# Designing a minibinder against an archaeal adenylate kinase

The target is an adenylate kinase from Archaea, an enzyme that shuttles phosphate between adenine nucleotides. The site chosen on it poses a mixed chemical problem. A greasy patch of leucine, alanine and methionine side chains sits beside a rim crowded with charge, where lysines and arginines lie close to aspartates and glutamates. A binder must bury hydrophobic surface and also place each charge beside the right partner. No binding was measured here: the structures and the effects described below all come from a prediction model.

Target sequence: MTDRIIAITGVPGSGKTTVLKNAISKAPNVSVVNFAEVMLSVGAELGLGSDHDAIRTQPLDVQRDLQKKAAEKIAKDSKGVTIVDTHATIKTSAGYLPGLPQWILSALNPSTIVIVESSPKDINFRRKMDKSRSRDDEGEAGIELHQSLNRAITLAYSASSGATVKIITNEQNKLEEASKELLDLFGGNK

Starting design, a 64-residue minibinder: MEKIIEREDVKDMDTDEAADFFKKNKADFKDLLRIFKQFKEKDEEEADEFEYVLHLVLRQQKSN

This is the structural model for those sequences.
Amino acid sequence: MTDRIIAITGVPGSGKTTVLKNAISKAPNVSVVNFAEVMLSVGAELGLGSDHDAIRTQPLDVQRDLQKKAAEKIAKDSKGVTIVDTHATIKTSAGYLPGLPQWILSALNPSTIVIVESSPKDINFRRKMDKSRSRDDEGEAGIELHQSLNRAITLAYSASSGATVKIITNEQNKLEEASKELLDLFGGNK
Amino acid sequence: MEKIIEREDVKDMDTDEAADFFKKNKADFKDLLRIFKQFKEKDEEEADEFEYVLHLVLRQQKSN
Repeated sequence: MTDRIIAITGVPGSGKTTVLKNAISKAPNVSVVNFAEVMLSVGAELGLGSDHDAIRTQPLDVQRDLQKKAAEKIAKDSKGVTIVDTHATIKTSAGYLPGLPQWILSALNPSTIVIVESSPKDINFRRKMDKSRSRDDEGEAGIELHQSLNRAITLAYSASSGATVKIITNEQNKLEEASKELLDLFGGNK
Repeated sequence: MEKIIEREDVKDMDTDEAADFFKKNKADFKDLLRIFKQFKEKDEEEADEFEYVLHLVLRQQKSN
């Protein structure tokens, strides 16, 4: 097994987490880290959050440095195949934020960026079934747009980093097929 | 009426509401990490969606 970083992305409700869990259950040497969790841990460790105002007023260059340091820590600590659970974009009321801006992407240096997708209808249905979880109602059209933007930006990430792009479709009742596609990436050319 | 923020305080908020809530309540990195782990323990899909809040909270906001 060759040491590699694979970024896995997917909009909420796409089944990213389920596909990932099923695949890693069959791959004992694969590590999973969550990018946001590492970022928060690094921020706490550096003392950036010891003053409550620091979070609210962090300069953009400090925020970028935090993101860069989190990516560097993941890359430094990586042994074997490491899956980084993250996002291609973050949807906000002011628009979409890149999840892998240059300072993250270059430090993380993934070999592959995976997009787990599902039909917008299935995603919308899953989100509505959990009423406590329907706080950002995009609708089917919004989900379709969000997934298309994730494809577009991930191709840009690929162009700037050399990472391959893998789209895994999580179809209803075909979890094993989706997980197999992901598991095949863990093995590389072996 | 605790000052300690928990998942239950924000779980029904949209991304912008939750980010504003954390700003107003001066949440630090340790608070955010604890709450993120509460979401992960409850439902990893909830945690995945909550990550949008974390990214938004950490962006610099300008005074009006």

The starting design has three helices. On helix 2, Phe29, Leu32 and Leu33 cover the target's Leu40. Helix 3 runs along the site with Asp48 and Glu51 near the target's His87, Tyr52 beside Pro12 and Ile90, and Leu54 on Leu40. At the start of helix 1, Thr15 and Asp16 hold the target's Asp136 and Ser93. Each variant below is compared with the working design, meaning the best one so far.

## L56Y

L56Y: predicted binding deteriorates versus the working design, which stays unchanged. Leu56, on helix 3, rests against the target's Thr92, and Tyr56 still does. Elsewhere, binder Arg59 gains a hydrogen bond to the backbone of Gly99, while the backbone of Asp48 loses its bond to His87. The ring keeps the local contact, so its greater bulk may be what costs affinity.

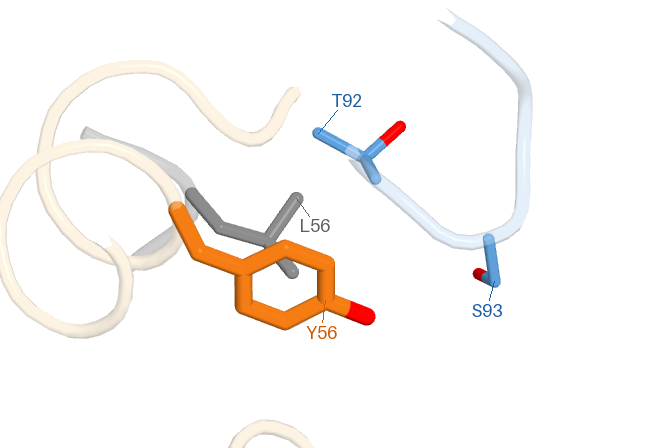
Close-up of L56Y near the target's Thr92 and Ser93, with the old side chain gray, the new one orange and target residues blue. Only one of the repeated predictions is pictured each time, with dashes for its possible hydrogen bonds; some don't hold up in repeat predictions, and the text doesn't count them.

## A27L/E51Y

The A27L/E51Y variant's affinity probably stays level with the working design, which is kept. Residue 27, in the loop before helix 2, grazes the target's Ile55 as either Ala or Leu. On helix 3, Glu51 hydrogen-bonds to Asn34 and His87 and sits near the like-charged Asp85. Tyr51 gives up those bonds and lies against Phe35, Ala36, His87 and Ile90 instead. Aromatic contact may compensate for the lost polar bonds, though the paired mutation blurs the reading.

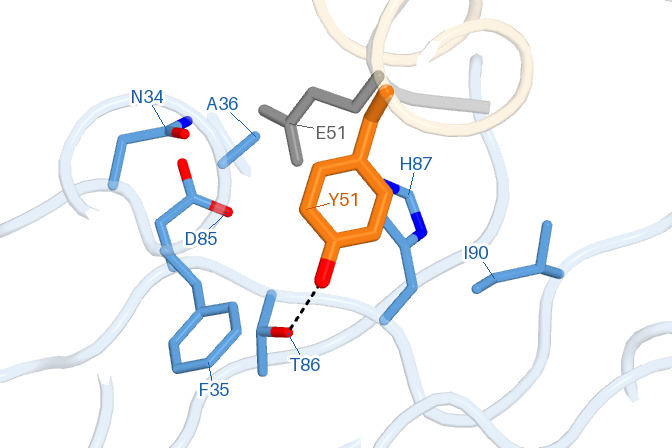
Close-up of E51Y, with the target's Asn34, Phe35, Ala36, Asp85, Thr86, His87 and Ile90.

## L32H/D48E

L32H/D48E yields a binder that, by prediction, grips the target far less firmly than the working design, so neither mutation is kept. Leu32, on helix 2, covers the target's Leu40; His32 touches Leu40 and Ile55. On helix 3, Asp48 pairs with Lys16 and hydrogen-bonds to His87. Glu48 keeps the salt bridge but loses the His87 bonds. A polar ring in a greasy patch and a longer acid are both plausible culprits, and this variant cannot separate them.

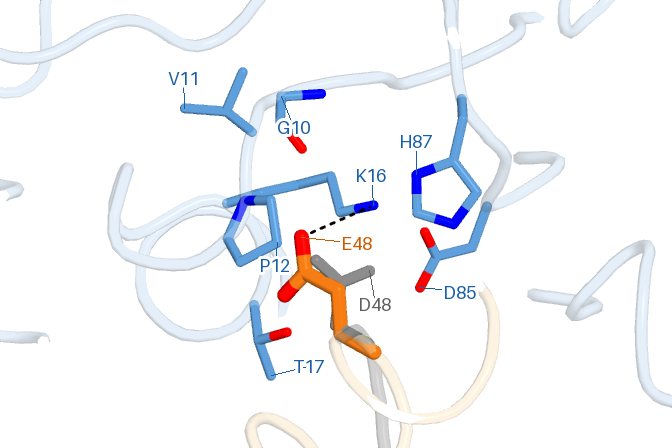
Close-up of D48E, with the target's Gly10, Val11, Pro12, Lys16, Thr17, Asp85 and His87.

## K40Y

In the event of K40Y, affinity for the target will probably decrease, and the working design stands. Lys40, near the end of helix 2, forms a salt bridge with the target's Glu37. Tyr40 makes no steady contact. Binder Lys37 picks up a salt bridge to the same glutamate, yet the predicted loss remains. The likely reason is that Tyr40 has no positive charge to offer Glu37.

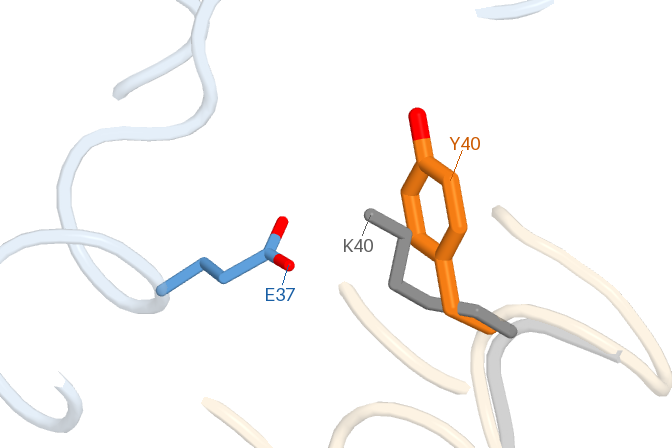
Close-up of K40Y beside the target's Glu37.

## Y52H

With Y52H in place, binding to the target is predicted to be weaker than for the working design, which keeps its tyrosine. Tyr52 sits mid-helix 3, against the target's Pro12, His87, Ile90, Lys91 and His146. His52 reaches only Ile90. The smaller ring probably covers too little of this broad, mixed surface.

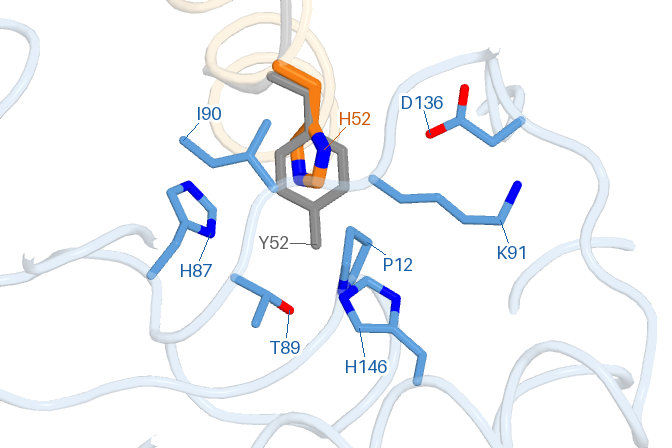
Close-up of Y52H, with the target's Pro12, His87, Thr89, Ile90, Lys91, Asp136 and His146.

## L54I

L54I: predicted binding improves over the working design, and Ile54 is carried forward. Leu54, on the greasy face of helix 3, touches the target's Leu40. Ile54 touches both Leu40 and Ala36, and neighboring His55 now meets Phe35. The two side chains are equally greasy and differ only in branching, so the gain plausibly comes from a better fit against the small Ala36.

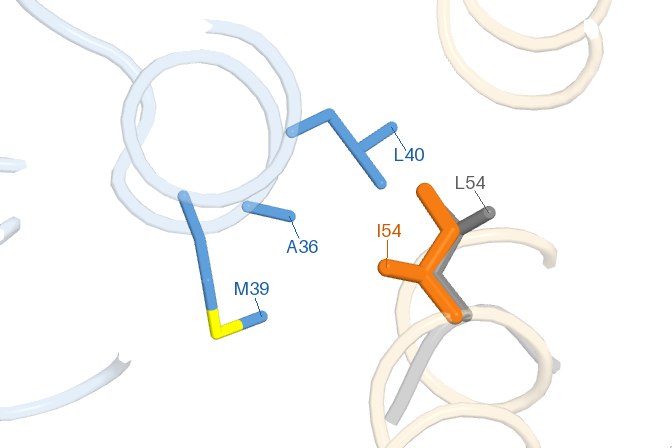
Close-up of L54I, with the target's Ala36, Met39 and Leu40.

## N25S

The N25S variant's affinity probably stays level with the working design, which remains the version with Ile54 and Asn25. Residue 25, at the end of helix 1, has no steady contact with the target as either Asn or Ser. The one change noted at the interface is distant: the backbone of Asp48 loses its hydrogen bond to His87. Swapping one small polar side chain for another away from the target would be expected to matter little.

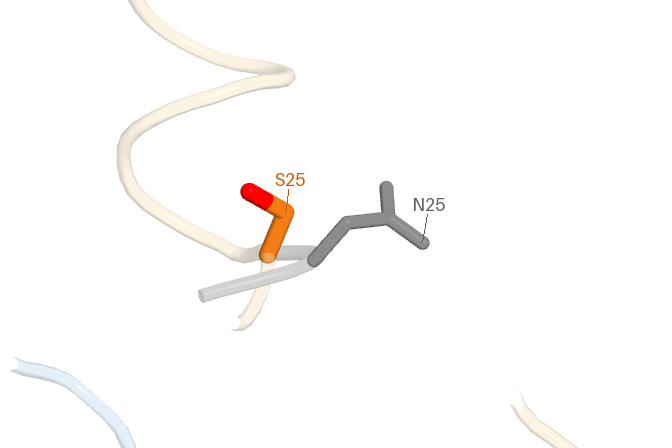
Close-up of N25S, where no target residue is close enough to be drawn.

## K40S

K40S yields a binder that, by prediction, grips the target less firmly than the working design, so Lys40 stays. The salt bridge from Lys40 to the target's Glu37 disappears, and Ser40 finds no steady contact. Binder Glu49 gains a salt bridge with Arg133, but that does not rescue the prediction. Ser, like Tyr in K40Y, is uncharged, which supports the idea that this spot needs a positive charge.

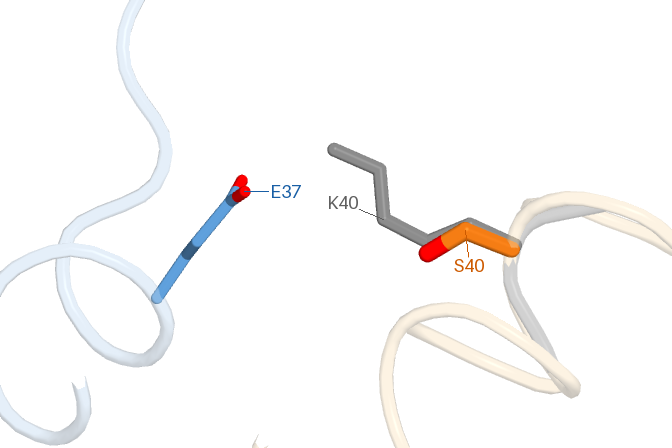
Close-up of K40S beside the target's Glu37.

## E44D

In the event of E44D, affinity for the target will probably stay put, and Glu44 is retained. Glu44, at the start of helix 3, pairs with the target's Lys21 and rests on Thr17. Asp44 keeps the salt bridge and the Thr17 contact but covers less of Lys21. Elsewhere, binder Glu45 gains a hydrogen bond to the backbone of Gly13. The shorter acid still carries the negative charge, which is probably what counts here.

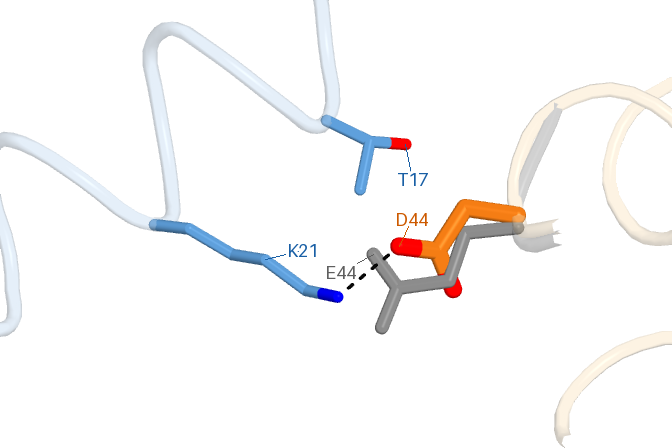
Close-up of E44D, with the target's Thr17 and Lys21.

## D12G/A27L

With D12G/A27L in place, binding to the target is predicted to be weaker than for the working design, and both mutations are dropped. Asp12, in the loop before helix 1, only grazes the target's Arg133; Gly12 grazes Arg133 and Ser132. Residue 27 again just brushes Ile55. Further away, Asp16 loses its hydrogen bond to the backbone of Ser93, and Tyr52 loses His146. Removing a negative charge near Arg133 may contribute, but the pair leaves the cause open.

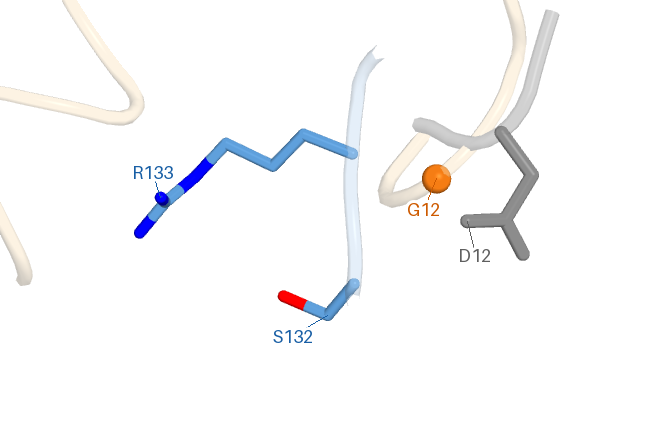
Close-up of D12G, with the target's Ser132 and Arg133.

## F36Y

F36Y: predicted binding holds steady versus the working design, which keeps Phe36. On helix 2, Phe36 lies against the target's Asn34 and Glu37. Tyr36 stays on Glu37 and forms a hydrogen bond to Asn34. Binder Arg59 also gains contact with Gln67, while Asp48 loses its hydrogen bonds to His87. The added hydroxyl suits polar Asn34, but its benefit may be offset by the losses at His87.

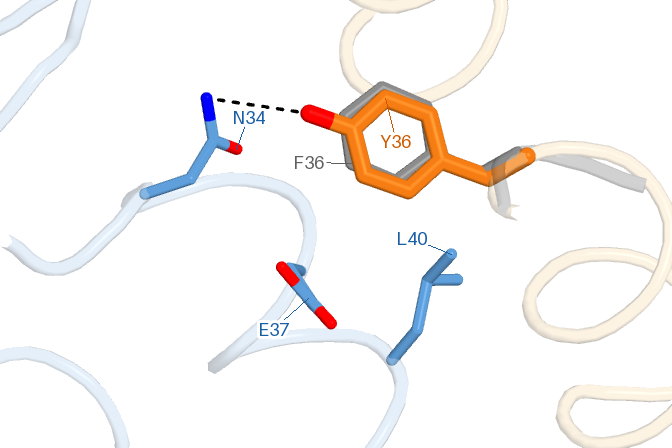
Close-up of F36Y, with the target's Asn34, Glu37 and Leu40.

## K26H

The K26H variant's affinity probably stays level with the working design, and Lys26 remains. Lys26, in the loop after helix 1, lies on the target's His52 with its positive charge near that of Arg56. His26 touches both residues and hydrogen-bonds to Arg56, while its backbone bonds to His52. In exchange, binder Lys23 lets go of Arg56. The local contacts look richer, and they do not explain why no gain is predicted.

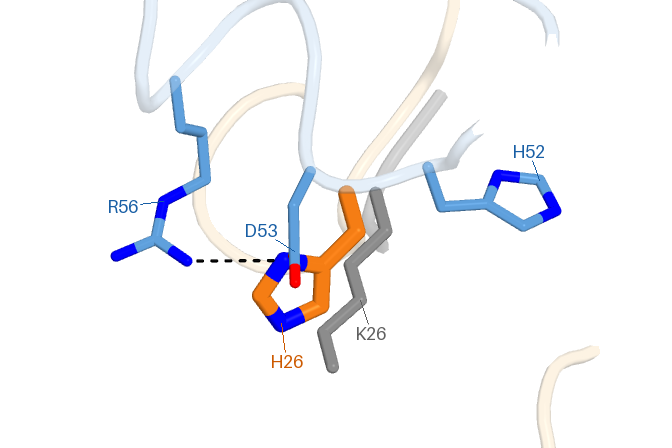
Close-up of K26H, with the target's His52, Asp53 and Arg56.

## M13K/D16F

M13K/D16F yields a binder that, by prediction, grips the target far less firmly than the working design, so both mutations are rejected. Met13, in the loop before helix 1, has no steady contact at this stage. Asp16, in the first turn of that helix, hydrogen-bonds to the side chain and backbone of the target's Ser93. For the variant, the model cannot settle on a way of docking, so no new contacts can be trusted. Phe16 cannot replace the acid's hydrogen bonds, a likely part of the problem, though the role of Lys13 is unresolved.

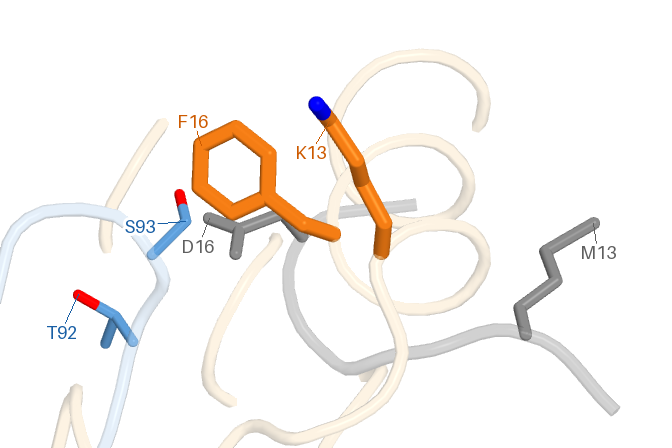
Close-up of M13K and D16F near the target's Thr92 and Ser93, with the variant laid onto the earlier design's pose.

## I54L/H55N

In the event of I54L/H55N, affinity for the target will probably decrease by a large margin, and the working design keeps Ile54 and His55. Leu54 returns to touching Leu40 alone, without Ala36. On the same helix, His55 meets the target's Phe35, Met39 and Ile90, whereas Asn55 keeps only Ile90. Asp16 also loses its hold on Ser93. Asn is smaller and lacks an aromatic ring, which may explain part of the drop, but the two mutations are not separated.

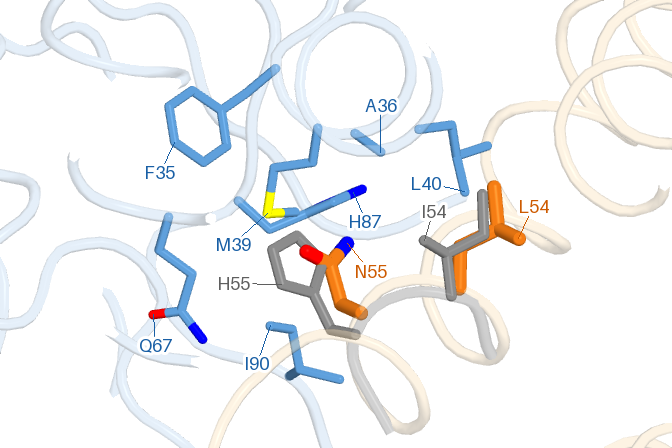
Close-up of I54L and H55N, with the target's Phe35, Ala36, Met39, Leu40, Gln67, His87 and Ile90.

## E49A/V57F

With E49A/V57F in place, binding to the target is predicted to be stronger than for the working design, and both mutations are carried forward. On helix 3, Glu49 touches the target's Pro12 and pairs with Arg135; Ala49 keeps only Pro12. Val57 grazes Ile55, and Phe57 has no steady contact. Elsewhere, Phe36 reaches Leu40, Leu58 reaches Gln63 and Lys30 meets Ala44, while Phe29 leaves Ile55. The contacts do not clearly explain why losing a salt bridge accompanies a gain, and neither mutation can be credited alone.

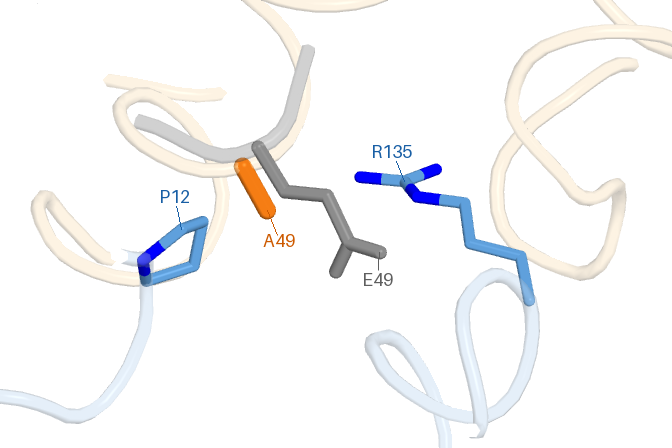
Close-up of E49A, with the target's Pro12 and Arg135.

## R59W/S63N

R59W/S63N: predicted binding holds steady versus the working design, which stays as it is. Near the end of helix 3, Arg59 lies on the target's Gln63 and Leu97; Trp59 covers these and Ala94. Residue 63 goes from no steady contact as Ser to grazing Gln58 and Pro59 as Asn. Meanwhile, Glu44 leaves Thr17 and His55 leaves Met39. The extra aromatic surface may be balanced by those losses.

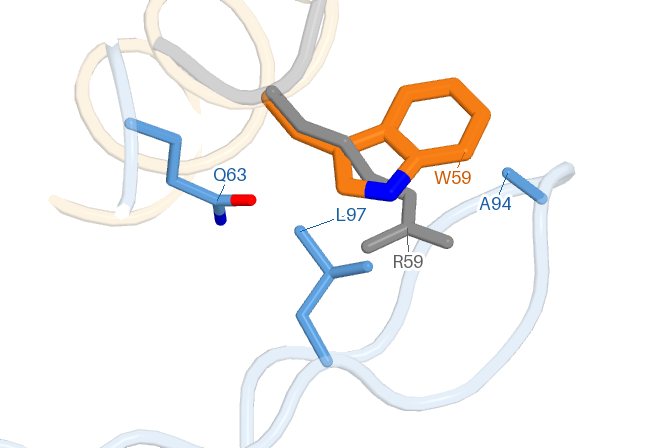
Close-up of R59W, with the target's Gln63, Ala94 and Leu97.

## L56F

The L56F variant's affinity probably sinks below the working design, so Leu56 stays. Phe56 rests on the target's Thr92 just as Leu56 does. Asp16, however, loses its hydrogen bond to the backbone of neighboring Ser93, and the backbone of Asp48 loses His87. Since Phe lacks the hydroxyl of the Tyr in L56Y, the shared problem is more likely the size or shape of the ring than its polarity.

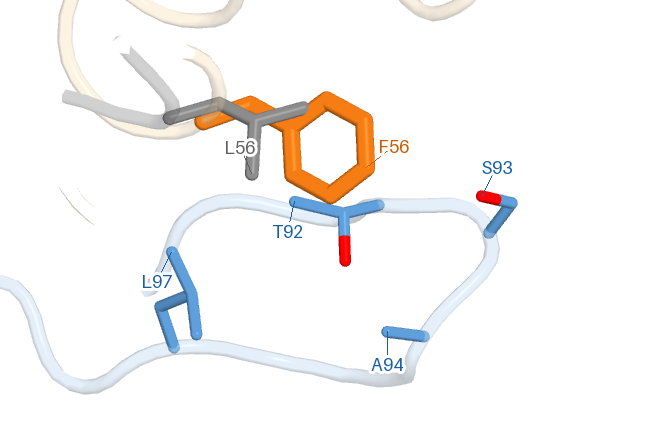
Close-up of L56F, with the target's Thr92, Ser93, Ala94 and Leu97.

## F39E/E51I

F39E/E51I yields a binder that, by prediction, grips the target far less firmly than the working design, so Phe39 and Glu51 remain. On helix 2, Phe39 grazes the target's Arg135, while Glu39 forms a salt bridge with Arg133. On helix 3, Ile51 keeps contact with His87 but loses Ala36 and the hydrogen bonds to Asn34 and His87. The whole binder shifts, and Thr15 and Asp16 lose bonds to Asp136 and Ser93. Ile51 cannot form side-chain hydrogen bonds, a likely weakness, though Glu39 may share the blame.

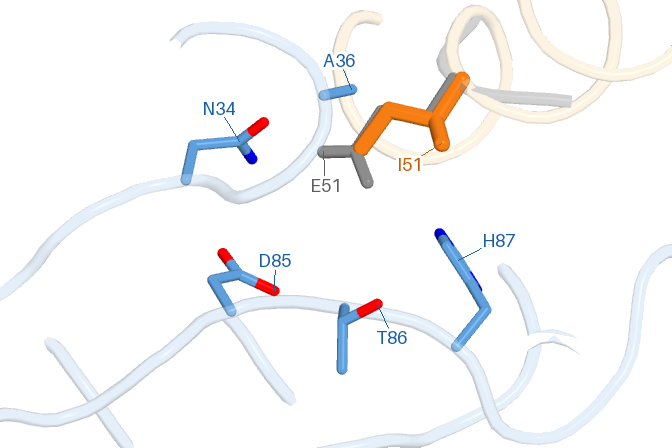
Close-up of E51I, with the target's Asn34, Ala36, Asp85, Thr86 and His87.

## The final design

The best design overall is the E49A/V57F variant, which also carries L54I. It is predicted to bind far better than the starting design, and the model is confident of its interface.

Final sequence: MEKIIEREDVKDMDTDEAADFFKKNKADFKDLLRIFKQFKEKDEEEADAFEYVIHLFLRQQKSN

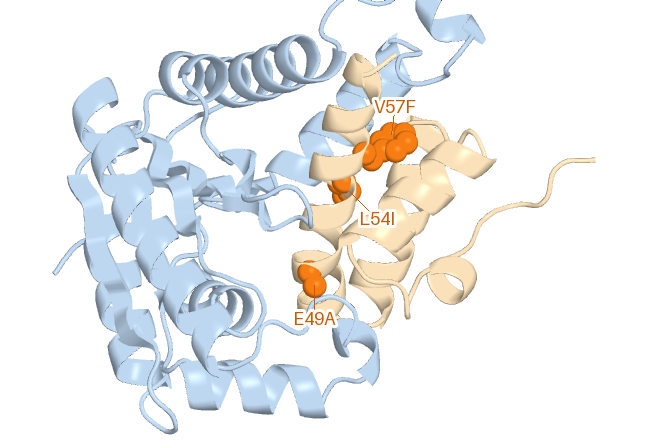
The whole final complex, with the target pale blue, the binder pale orange and the side chains that differ from the start shown as orange spheres.

## What this target wants from a binder

The predictions favor a greasy core built around the target's Leu40. Phe29, Leu32, Leu33 and Ile54 all meet it, and Ile54 also reaches Ala36. Ile is preferred to Leu at position 54, most clearly in L54I, where it is the only change. Phe and Tyr are about equally acceptable at 36.

Around that core, charge needs to be matched. Position 40 favors Lys, facing Glu37, since both uncharged replacements are predicted to weaken binding. Position 44 needs an acid for Lys21, and either length serves. Asp48 pairs with Lys16 and bonds to His87; a longer acid looks risky, but was tried only alongside L32H. Asp16, on Ser93, also seems worth keeping, though its only replacement came with M13K.

On helix 3, position 52 favors the broad aromatic surface of Tyr over His. Position 51 tolerates Glu or, with A27L present, Tyr; Ile fared badly there, but together with F39E. Position 56 favors Leu, and larger aromatic rings are best avoided. Ala49 and Phe57 are supported only as a pair.

Edge positions offer less. Changes at 25 and 26 are predicted to make little difference, as is Trp at 59 when combined with S63N. A new contact at the rim is therefore a weak reason to accept a mutation, especially if it disturbs the bonds to Ser93 or the packing on Leu40.